# Nanobody variants against a bacterial Roadblock/LAMTOR2 domain-containing protein

Target, a bacterial Roadblock/LAMTOR2 domain-containing protein: MTDLNALLKLKGVFAAGTFSDDGKLTGYAGDLTEDAAAMAAAMCAANMHMARMQTDGFTAMSGESGWTPATGFSLAGPKFAVCVMGNTGVFARVGEASFNQIFKAMPAAK

Starting nanobody, numbered sequentially along the chain: DVQLVESGGGLVQAGGSLRVSCAASGRTNSLNQMGWFRQAPGKEREFVAAIRRFPGSAYYADSVKGRFTISRDSAKNTVYLQMNSLKPEDTAVYYCAASRVVRLGVRIPLADVNYWGQGTQVTVSS

Folding the sequences together gives this model.
């Protein structure tokens, strides 16, 4: 089981969640309602499929093998971001978070 | 900072009923579930019941299903455990637990618990 409490300790992270490959919520933590977590799970799983298409495209453009398989993505607006690695995601406040710390921590939270 | 305060423990005869309560105070905004564990002498702490903040679903250990009911008063940040048809094997210290984490389809793992109460003794005599 992913250690969701460890993810919540990261600076700027206020919520975290896990989901299946087909976008079903399996767990969540922090300042997030269950309904919002379920919607985020579906959207993040769908976006992982789009990210895989992008890394396939980058492979074709560059001829480099380092793009695949896609491992994750992040999306950021002015105040908030989501970071996804595999089947785990976190929500963070952009002005407070270190994306480097988040991506280092997410595989280790398993 | 979250503090959990249990009340309502005591001595009761087998077949009787008892209600324990747990009031949460402090930074309770991200407590996504609350519940109860219990520990009998010489045994490990075991899950009893929990209730989710949203949508308020309750779930129970098999040993207490049908006899115990967990409920929540969200205005007071308080959870209650109504214990009916009590048996001597229900004798234990009952600990309130709160967690920022929800795992769908499973009970609260001990490792997910963020806050513990001090415990309240429930003793069921024959």
């Amino acid at each position: 089981m992913t250690d969701l409490n460890a993810l919540l300790k990261l600076k700027g992270v206020f919520a975290a969640g896990t989901f299946s490959d087909d976008g079903k919520l399996t767990g969540y933590a922090g300042d997030l309602t269950e309904d919002a977590a379920a919607m985020a799970a579906a959207m993040c799983a769908a976006n992982m499929h789009m990210a895989r298409m992008q890394t396939d495209g980058f492979t074709a453009m560059s001829g480099e093998s380092g793009w695949t398989p896609a491992t994750g993505f992040s999306l950021a607006g002015p105040k908030f971001a989501v970071c996804v690695m595999g089947n785990t995601g976190v929500f963070a406040r952009v002005g407070e978070a270190s994306f480097n710390q988040i991506f280092k921590a997410m595989p280790a939270a398993k | 900072d979250v503090q959990l305060v249990e009340s309502g423990g005591g001595l009761v005869q087998a077949g009787g009923s008892l209600r324990v309560s747990c009031a949460a105070s402090g930074r309770t905004n991200s407590l996504n579930q609350m519940g109860w564990f219990r520990q009998a002498p010489g045994k490990e702490r075991e899950f009893v019941a929990a209730i989710r903040r949203f949508p308020g679903s309750a779930y129970y250990a098999d040993s207490v299903k049908g006899r115990f009911t967990i409920s929540r008063d969200s205005a007071k940040n308080t959870v209650y455990l109504q214990m009916n048809s009590l048996k001597p094997e229900d004798t234990a210290v009952y600990y309130c637990a709160a967690s920022r984490v929800v795992r769908l389809g499973v009970r609260i793992p001990l490792a997910d618990v963020n806050y513990w109460g001090q415990g309240t003794q429930v003793t069921v005599s024959s």

All structures and changes in binding described here were computed from modelled interfaces, not measured.

## 1. Ser30Arg

The nanobody's Ser30, in CDR1, lay against the target's loop residue Gly30. With arginine there, the variant was predicted to bind worse than the starting design. Arg30 also reached target Phe14 and Asp31, so the contacts did not explain the loss. The starting design remained the current lead.

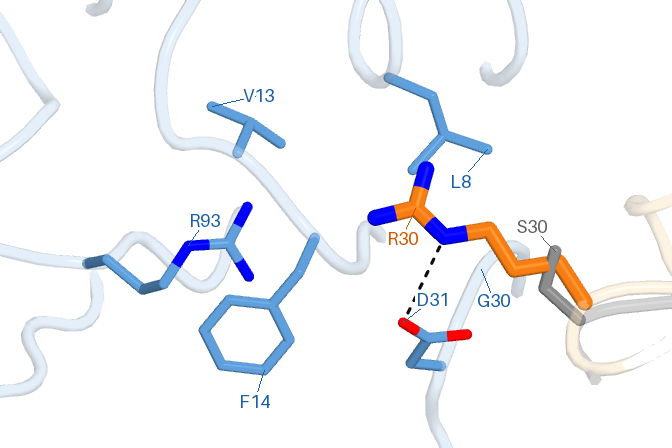
Ser30Arg near target Phe14, Gly30 and Asp31, with the old side chain gray, the new one orange and target residues blue. Throughout, dashed lines are the polar contacts of just the one model drawn; the discussion ignores those that don't recur across predictions.

## 2. Leu104Gly

In CDR3, Leu104 rested on target Leu25 and Thr26 and formed a backbone-to-backbone hydrogen bond with Thr26, a strand residue. The swap was predicted to weaken binding greatly, and the complex could not be modelled reliably. Glycine probably both removed nonpolar packing and loosened the bonded backbone.

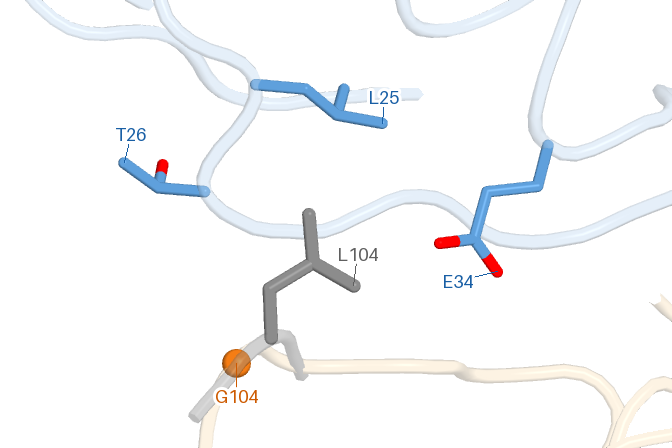
Leu104Gly with target Leu25, Thr26 and Glu34.

## 3. Leu104Glu and Asp112Tyr

This variant replaced Leu104, beside target Leu25 and Thr26, and CDR3's Asp112, whose backbone hydrogen-bonded to target helix residue Asn5. It was predicted to bind far worse and had no dependable binding geometry. A charge at a nonpolar contact may have been costly, but the swaps could not be separated.

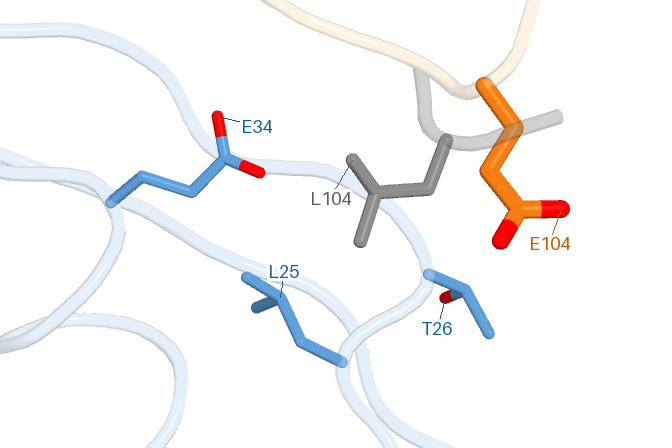
Leu104Glu beside target Leu25, Thr26 and Glu34.

## 4. Pro109Phe and Ala111Ser

Within CDR3, Pro109 contacted target Met1, and Ala111 grazed target Asn5. Together the swaps were predicted to strengthen binding, and the variant became the current lead. Phe109 still met Met1, Ser111 brushed Met1 and Asn5, and the nanobody's Leu104 gained contact with target Tyr28. An aromatic ring may suit methionine's nonpolar side chain, although neither swap was tested alone.

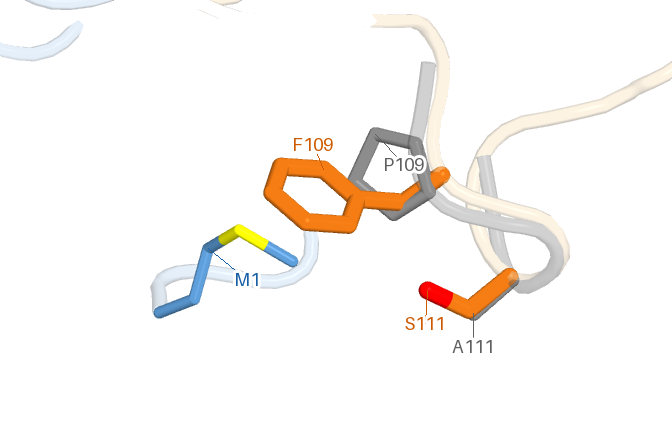
Pro109Phe and Ala111Ser with target Met1.

## 5. Arg103Lys

CDR3's Arg103 lay along target Met1 and hydrogen-bonded to the backbone of target Thr2. Lysine was predicted to bind far worse than the current lead. It kept the Met1 contact but lost the bond, while the nanobody's Leu104, Phe109 and Asp112 lost contacts with target Tyr28, Met1 and Asn5, respectively. Positive charge alone was apparently insufficient; arginine's broad, hydrogen-bonding guanidinium group probably helped seat the loop.

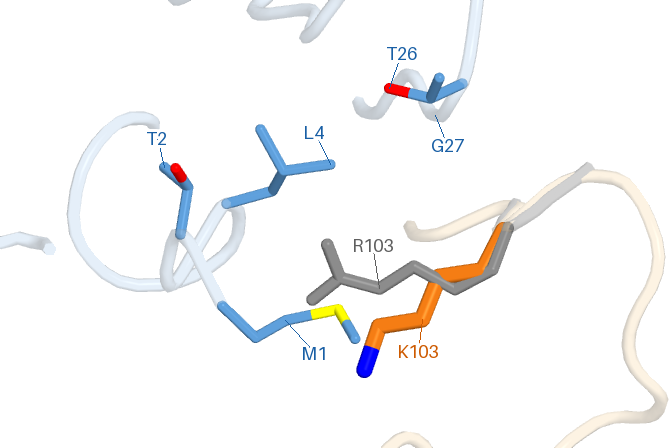
Arg103Lys near target Met1, Thr2 and Leu4.

## 6. Ser30Thr and Leu104Val

In the current lead, Ser30 touched target Gly30 and Asp31, and Leu104 touched target Leu25, Thr26 and Tyr28. Replacing both was predicted to weaken binding. Thr30 retained only Asp31, and the shorter Val104 lost Tyr28 while keeping its other contacts and backbone bond. Either loss could have contributed.

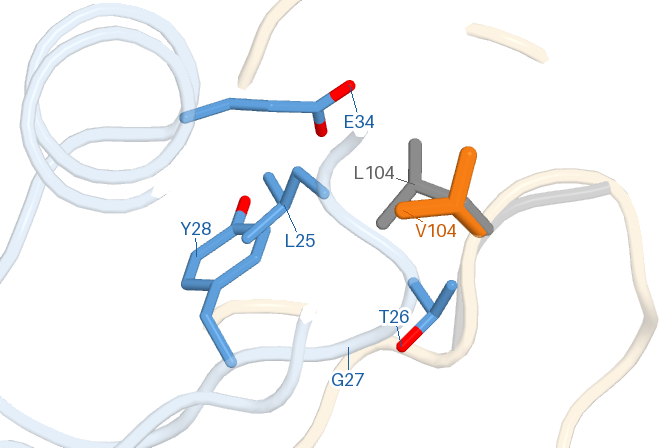
Leu104Val with target Leu25, Thr26 and Tyr28.

## 7. Asn32Phe

Asn32, in CDR1, sat against target Tyr28 and hydrogen-bonded to the backbone of target Gly30. The phenylalanine variant was predicted to bind much worse. Phe32 made no lasting contact, and the nanobody's Arg100 lost both target Leu8 and its backbone bond to Gly30. Leu104 also left target Tyr28, although Ser111 gained a backbone bond to target Asn5. A bulky ring unable to replace the amide's hydrogen bond probably disturbed the neighboring CDR3.

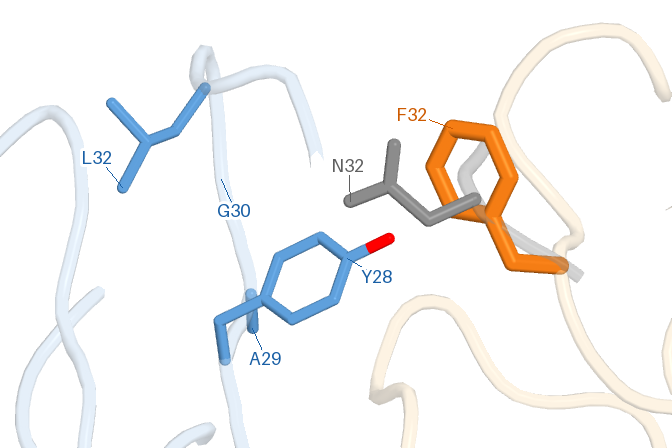
Asn32Phe beside target Tyr28, Ala29 and Gly30.

## 8. Pro55Ser

Pro55, in CDR2, made only glancing contact with target helix residue Glu34. The serine variant was predicted to bind better and became the current lead. Ser55 remained peripheral, but its neighbor Phe54 now settled against target Thr33 and Glu34. Removing proline's backbone constraint probably let CDR2 bring that ring into place.

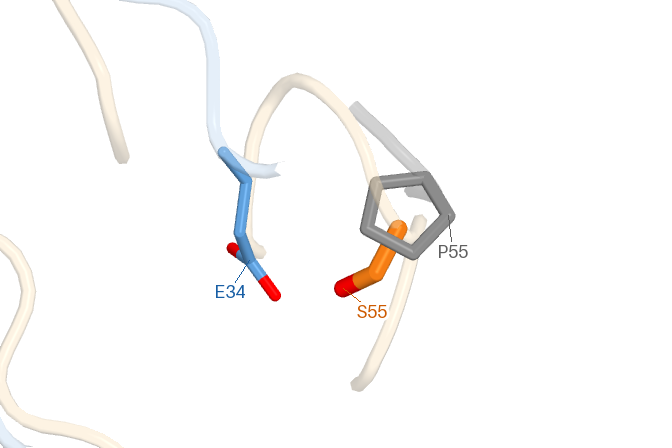
Pro55Ser next to target Glu34.

## 9. Phe54Gly and Arg103Ile

The nanobody's Phe54 covered target Thr33 and Glu34, while Arg103 contacted target Met1 and Leu4 and bonded to the Thr2 backbone. The pair of swaps was predicted to weaken binding sharply. Gly54 had no persistent contact, and Ile103 only skimmed target Leu4, Thr26 and Gly27. The same neighboring CDR3 contacts disappeared as with Arg103Lys, consistent with an organizing role for arginine, though losing the ring may also have mattered.

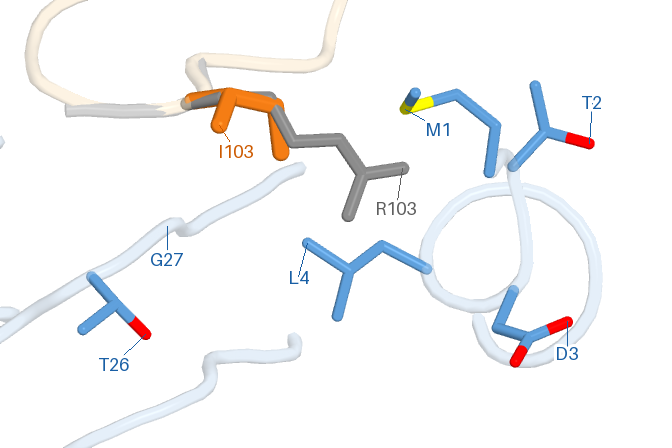
Arg103Ile among target Met1, Thr2, Leu4, Thr26 and Gly27.

## 10. Asn29Ser

Asn29, in CDR1, hydrogen-bonded to target loop residue Asp31. Serine was predicted to leave binding about the same, and the current lead was retained. Ser29 hardly reached Asp31, suggesting that the bond had contributed little, as is common where water competes for polar groups.

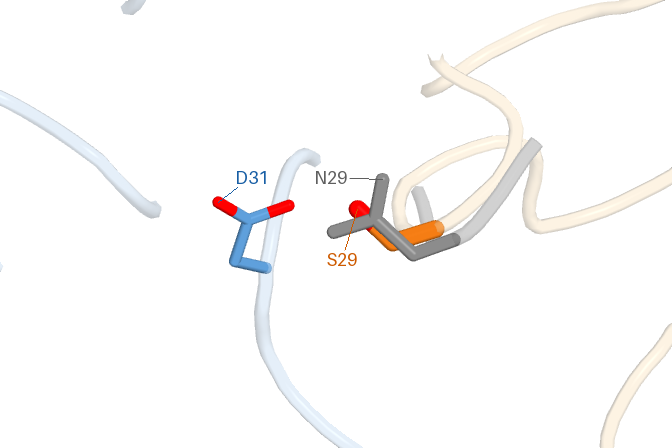
Asn29Ser with target Asp31.

## 11. Asn29Tyr

Here the same nanobody asparagine, bonded to target Asp31, gave way to a large aromatic residue. Predicted binding was essentially unchanged, and the swap was not kept. Tyr29 leaned against Asp31 without the hydrogen bond, so the position seemed tolerant of both small and large side chains.

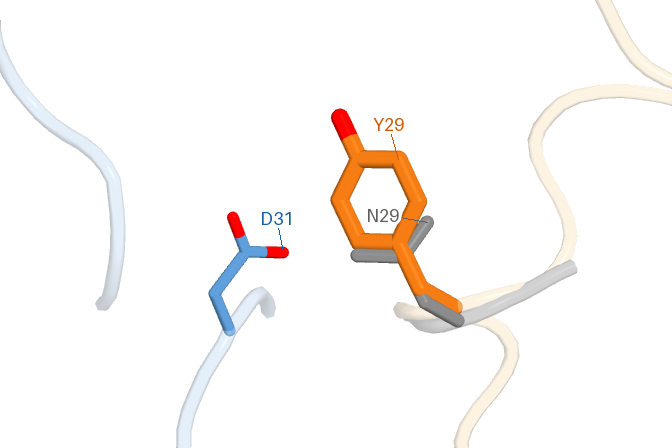
Asn29Tyr with target Asp31.

## 12. Leu104Trp

The nanobody's Leu104 spanned target Leu25, Thr26 and Tyr28. With tryptophan, the variant was predicted to bind worse. Trp104 kept its contact and backbone bond with Thr26 and reached target Glu34, but lost Leu25 and Tyr28; the adjacent Arg103 lost target Leu4. The indole was probably too large to sit where leucine had.

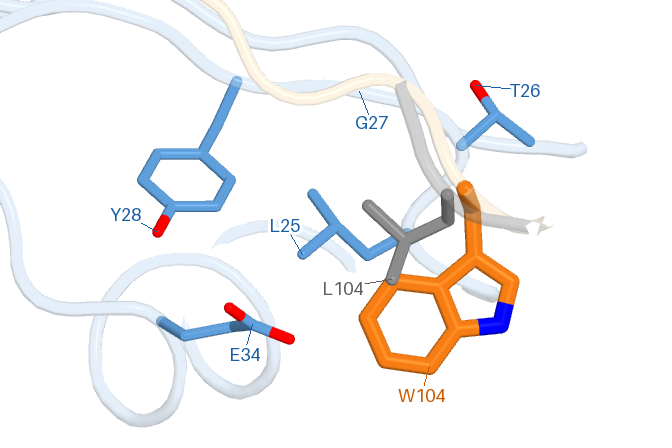
Leu104Trp near target Leu25, Thr26, Tyr28 and Glu34.

## 13. Phe54Thr and Leu104Ile

These swaps replaced Phe54, against target Thr33 and Glu34, and Leu104, against target Leu25, Thr26 and Tyr28. The result was predicted to bind far worse. Thr54 held no stable contact, and Ile104 lost only Tyr28. The nanobody's Asn32 also lost Tyr28, and both it and Arg100 lost their bonds to target Gly30. The disruption thus spread beyond the edited sites, but could not be assigned to one swap.

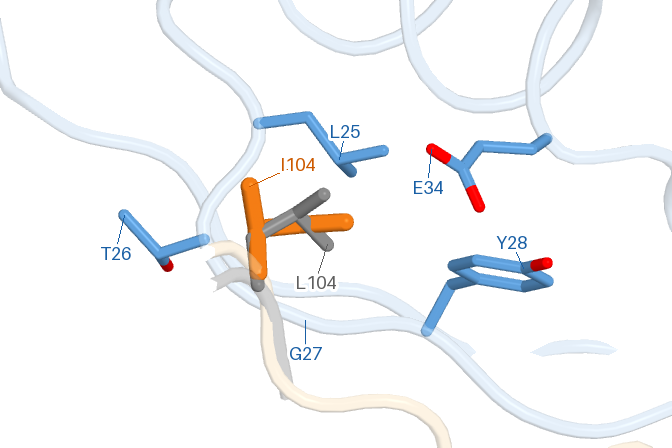
Leu104Ile beside target Leu25, Thr26 and Tyr28.

## 14. Arg52Thr

Arg52, in CDR2, formed a salt bridge with target Glu34. Threonine was predicted to strengthen binding, and this variant became the current lead. Thr52 made no consistent target contact, so the contacts did not account for the gain. The salt bridge may not have repaid the cost of desolvating and immobilizing a long, charged side chain.

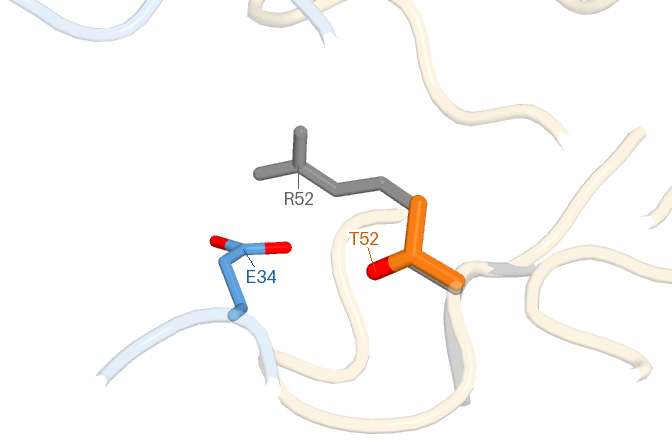
Arg52Thr with target Glu34.

## 15. Val102Ile

CDR3's Val102 lay against target strand residue Tyr28 and shared a backbone-to-backbone hydrogen bond with it. The isoleucine variant was predicted to bind much worse. Ile102 kept both interactions, but the nanobody's Asn32 and Leu104 lost contact with Tyr28. The extra carbon probably crowded a closely fitted cluster around the tyrosine.

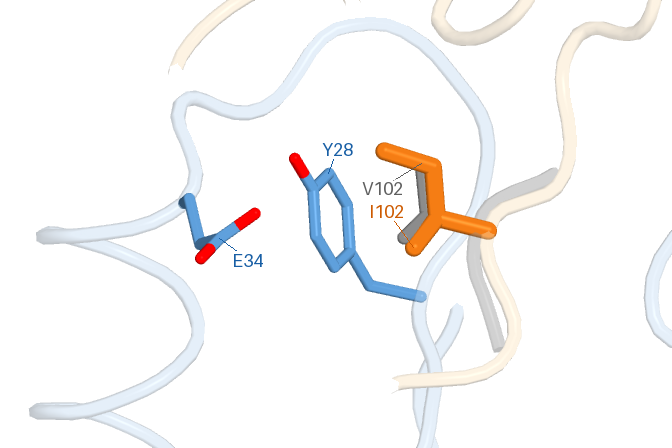
Val102Ile near target Tyr28 and Glu34.

## 16. Phe54Leu

In CDR2, Phe54 still rested on target Thr33 and Glu34. Leucine was predicted to weaken binding greatly. Leu54 held Thr33 but not Glu34, and the nanobody's Leu104 lost target Tyr28. A broad, flat ring seemed to matter more than hydrophobicity alone, in keeping with the paired variants carrying glycine or threonine here.

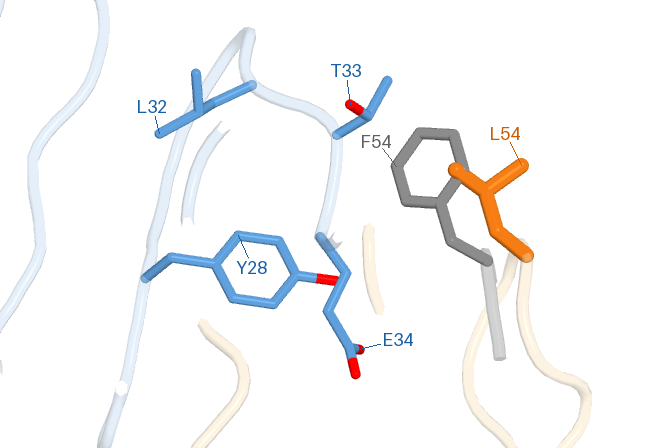
Phe54Leu with target Tyr28, Thr33 and Glu34.

## 17. Leu104Val

In the current lead, Leu104 touched target Leu25, Thr26, Gly27 and Tyr28. Valine alone was predicted to bind about as well, and leucine was retained. Val104 lost Gly27 and Tyr28 but preserved Leu25, Thr26 and the backbone bond, which were apparently sufficient. This pointed to Ser30Thr as the likelier cost in variant 6, although that variant was built on an earlier lead.

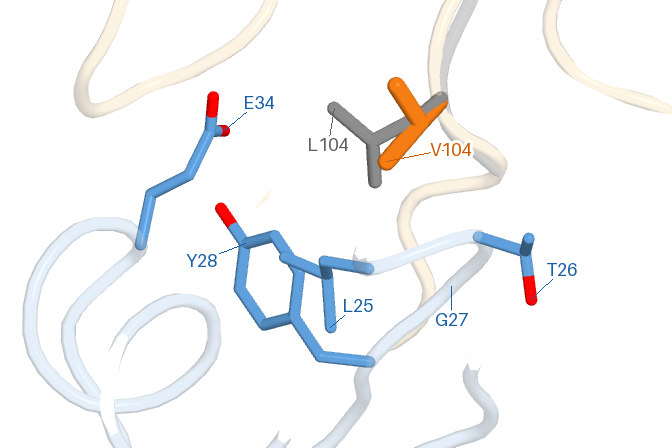
Leu104Val among target Leu25, Thr26, Gly27 and Tyr28.

## The final design and what the target favors

The best design was variant 14, carrying Arg52Thr, Pro55Ser, Pro109Phe and Ala111Ser. It was predicted to bind far better than the starting nanobody, with a confidently modelled interface.

Final sequence: DVQLVESGGGLVQAGGSLRVSCAASGRTNSLNQMGWFRQAPGKEREFVAAITRFSGSAYYADSVKGRFTISRDSAKNTVYLQMNSLKPEDTAVYYCAASRVVRLGVRIFLSDVNYWGQGTQVTVSS

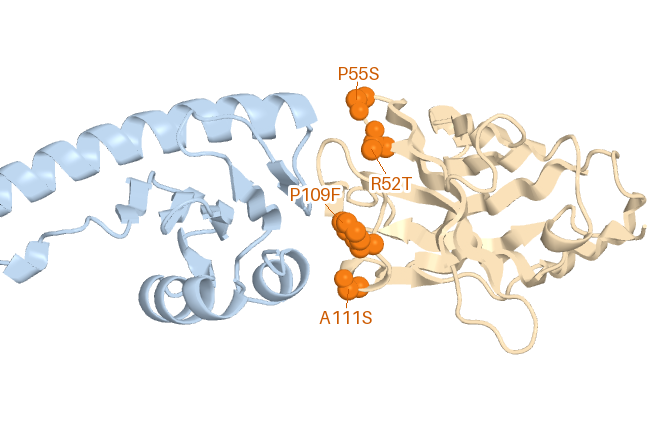
The final complex, with the target pale blue, the nanobody pale orange and side chains that differ from the start as orange spheres.

The predictions favored a CDR3 running along the target's strand, with the backbones of nanobody residues 100, 102 and 104 bonded to target Gly30, Tyr28 and Thr26. They favored valine at 102, arginine at 103 against the target's N-terminus, and a modest aliphatic side chain, leucine or valine, at 104. Phe109, beside target Met1, was favored together with Ser111. The nanobody's Val101, against target Leu4 and Ala29, and Asn114, bonded to target Asn5, also lined the interface but were never varied.

Outside CDR3, the predictions favored serine at 30, asparagine at 32 to bond with the target backbone, and phenylalanine at 54 over target Thr33 and Glu34. Serine was preferred to proline at 55 and threonine to arginine at 52, while position 29 was permissive.

The swaps to avoid, by these predictions, were added bulk at 30, 32 or 102, glycine or tryptophan at 104, and loss of Arg103 or the Phe54 ring. Even conservative swaps were predicted to be costly where neighboring contacts depended on them, whereas the polar side-chain links to target Asp31 and Glu34 appeared dispensable.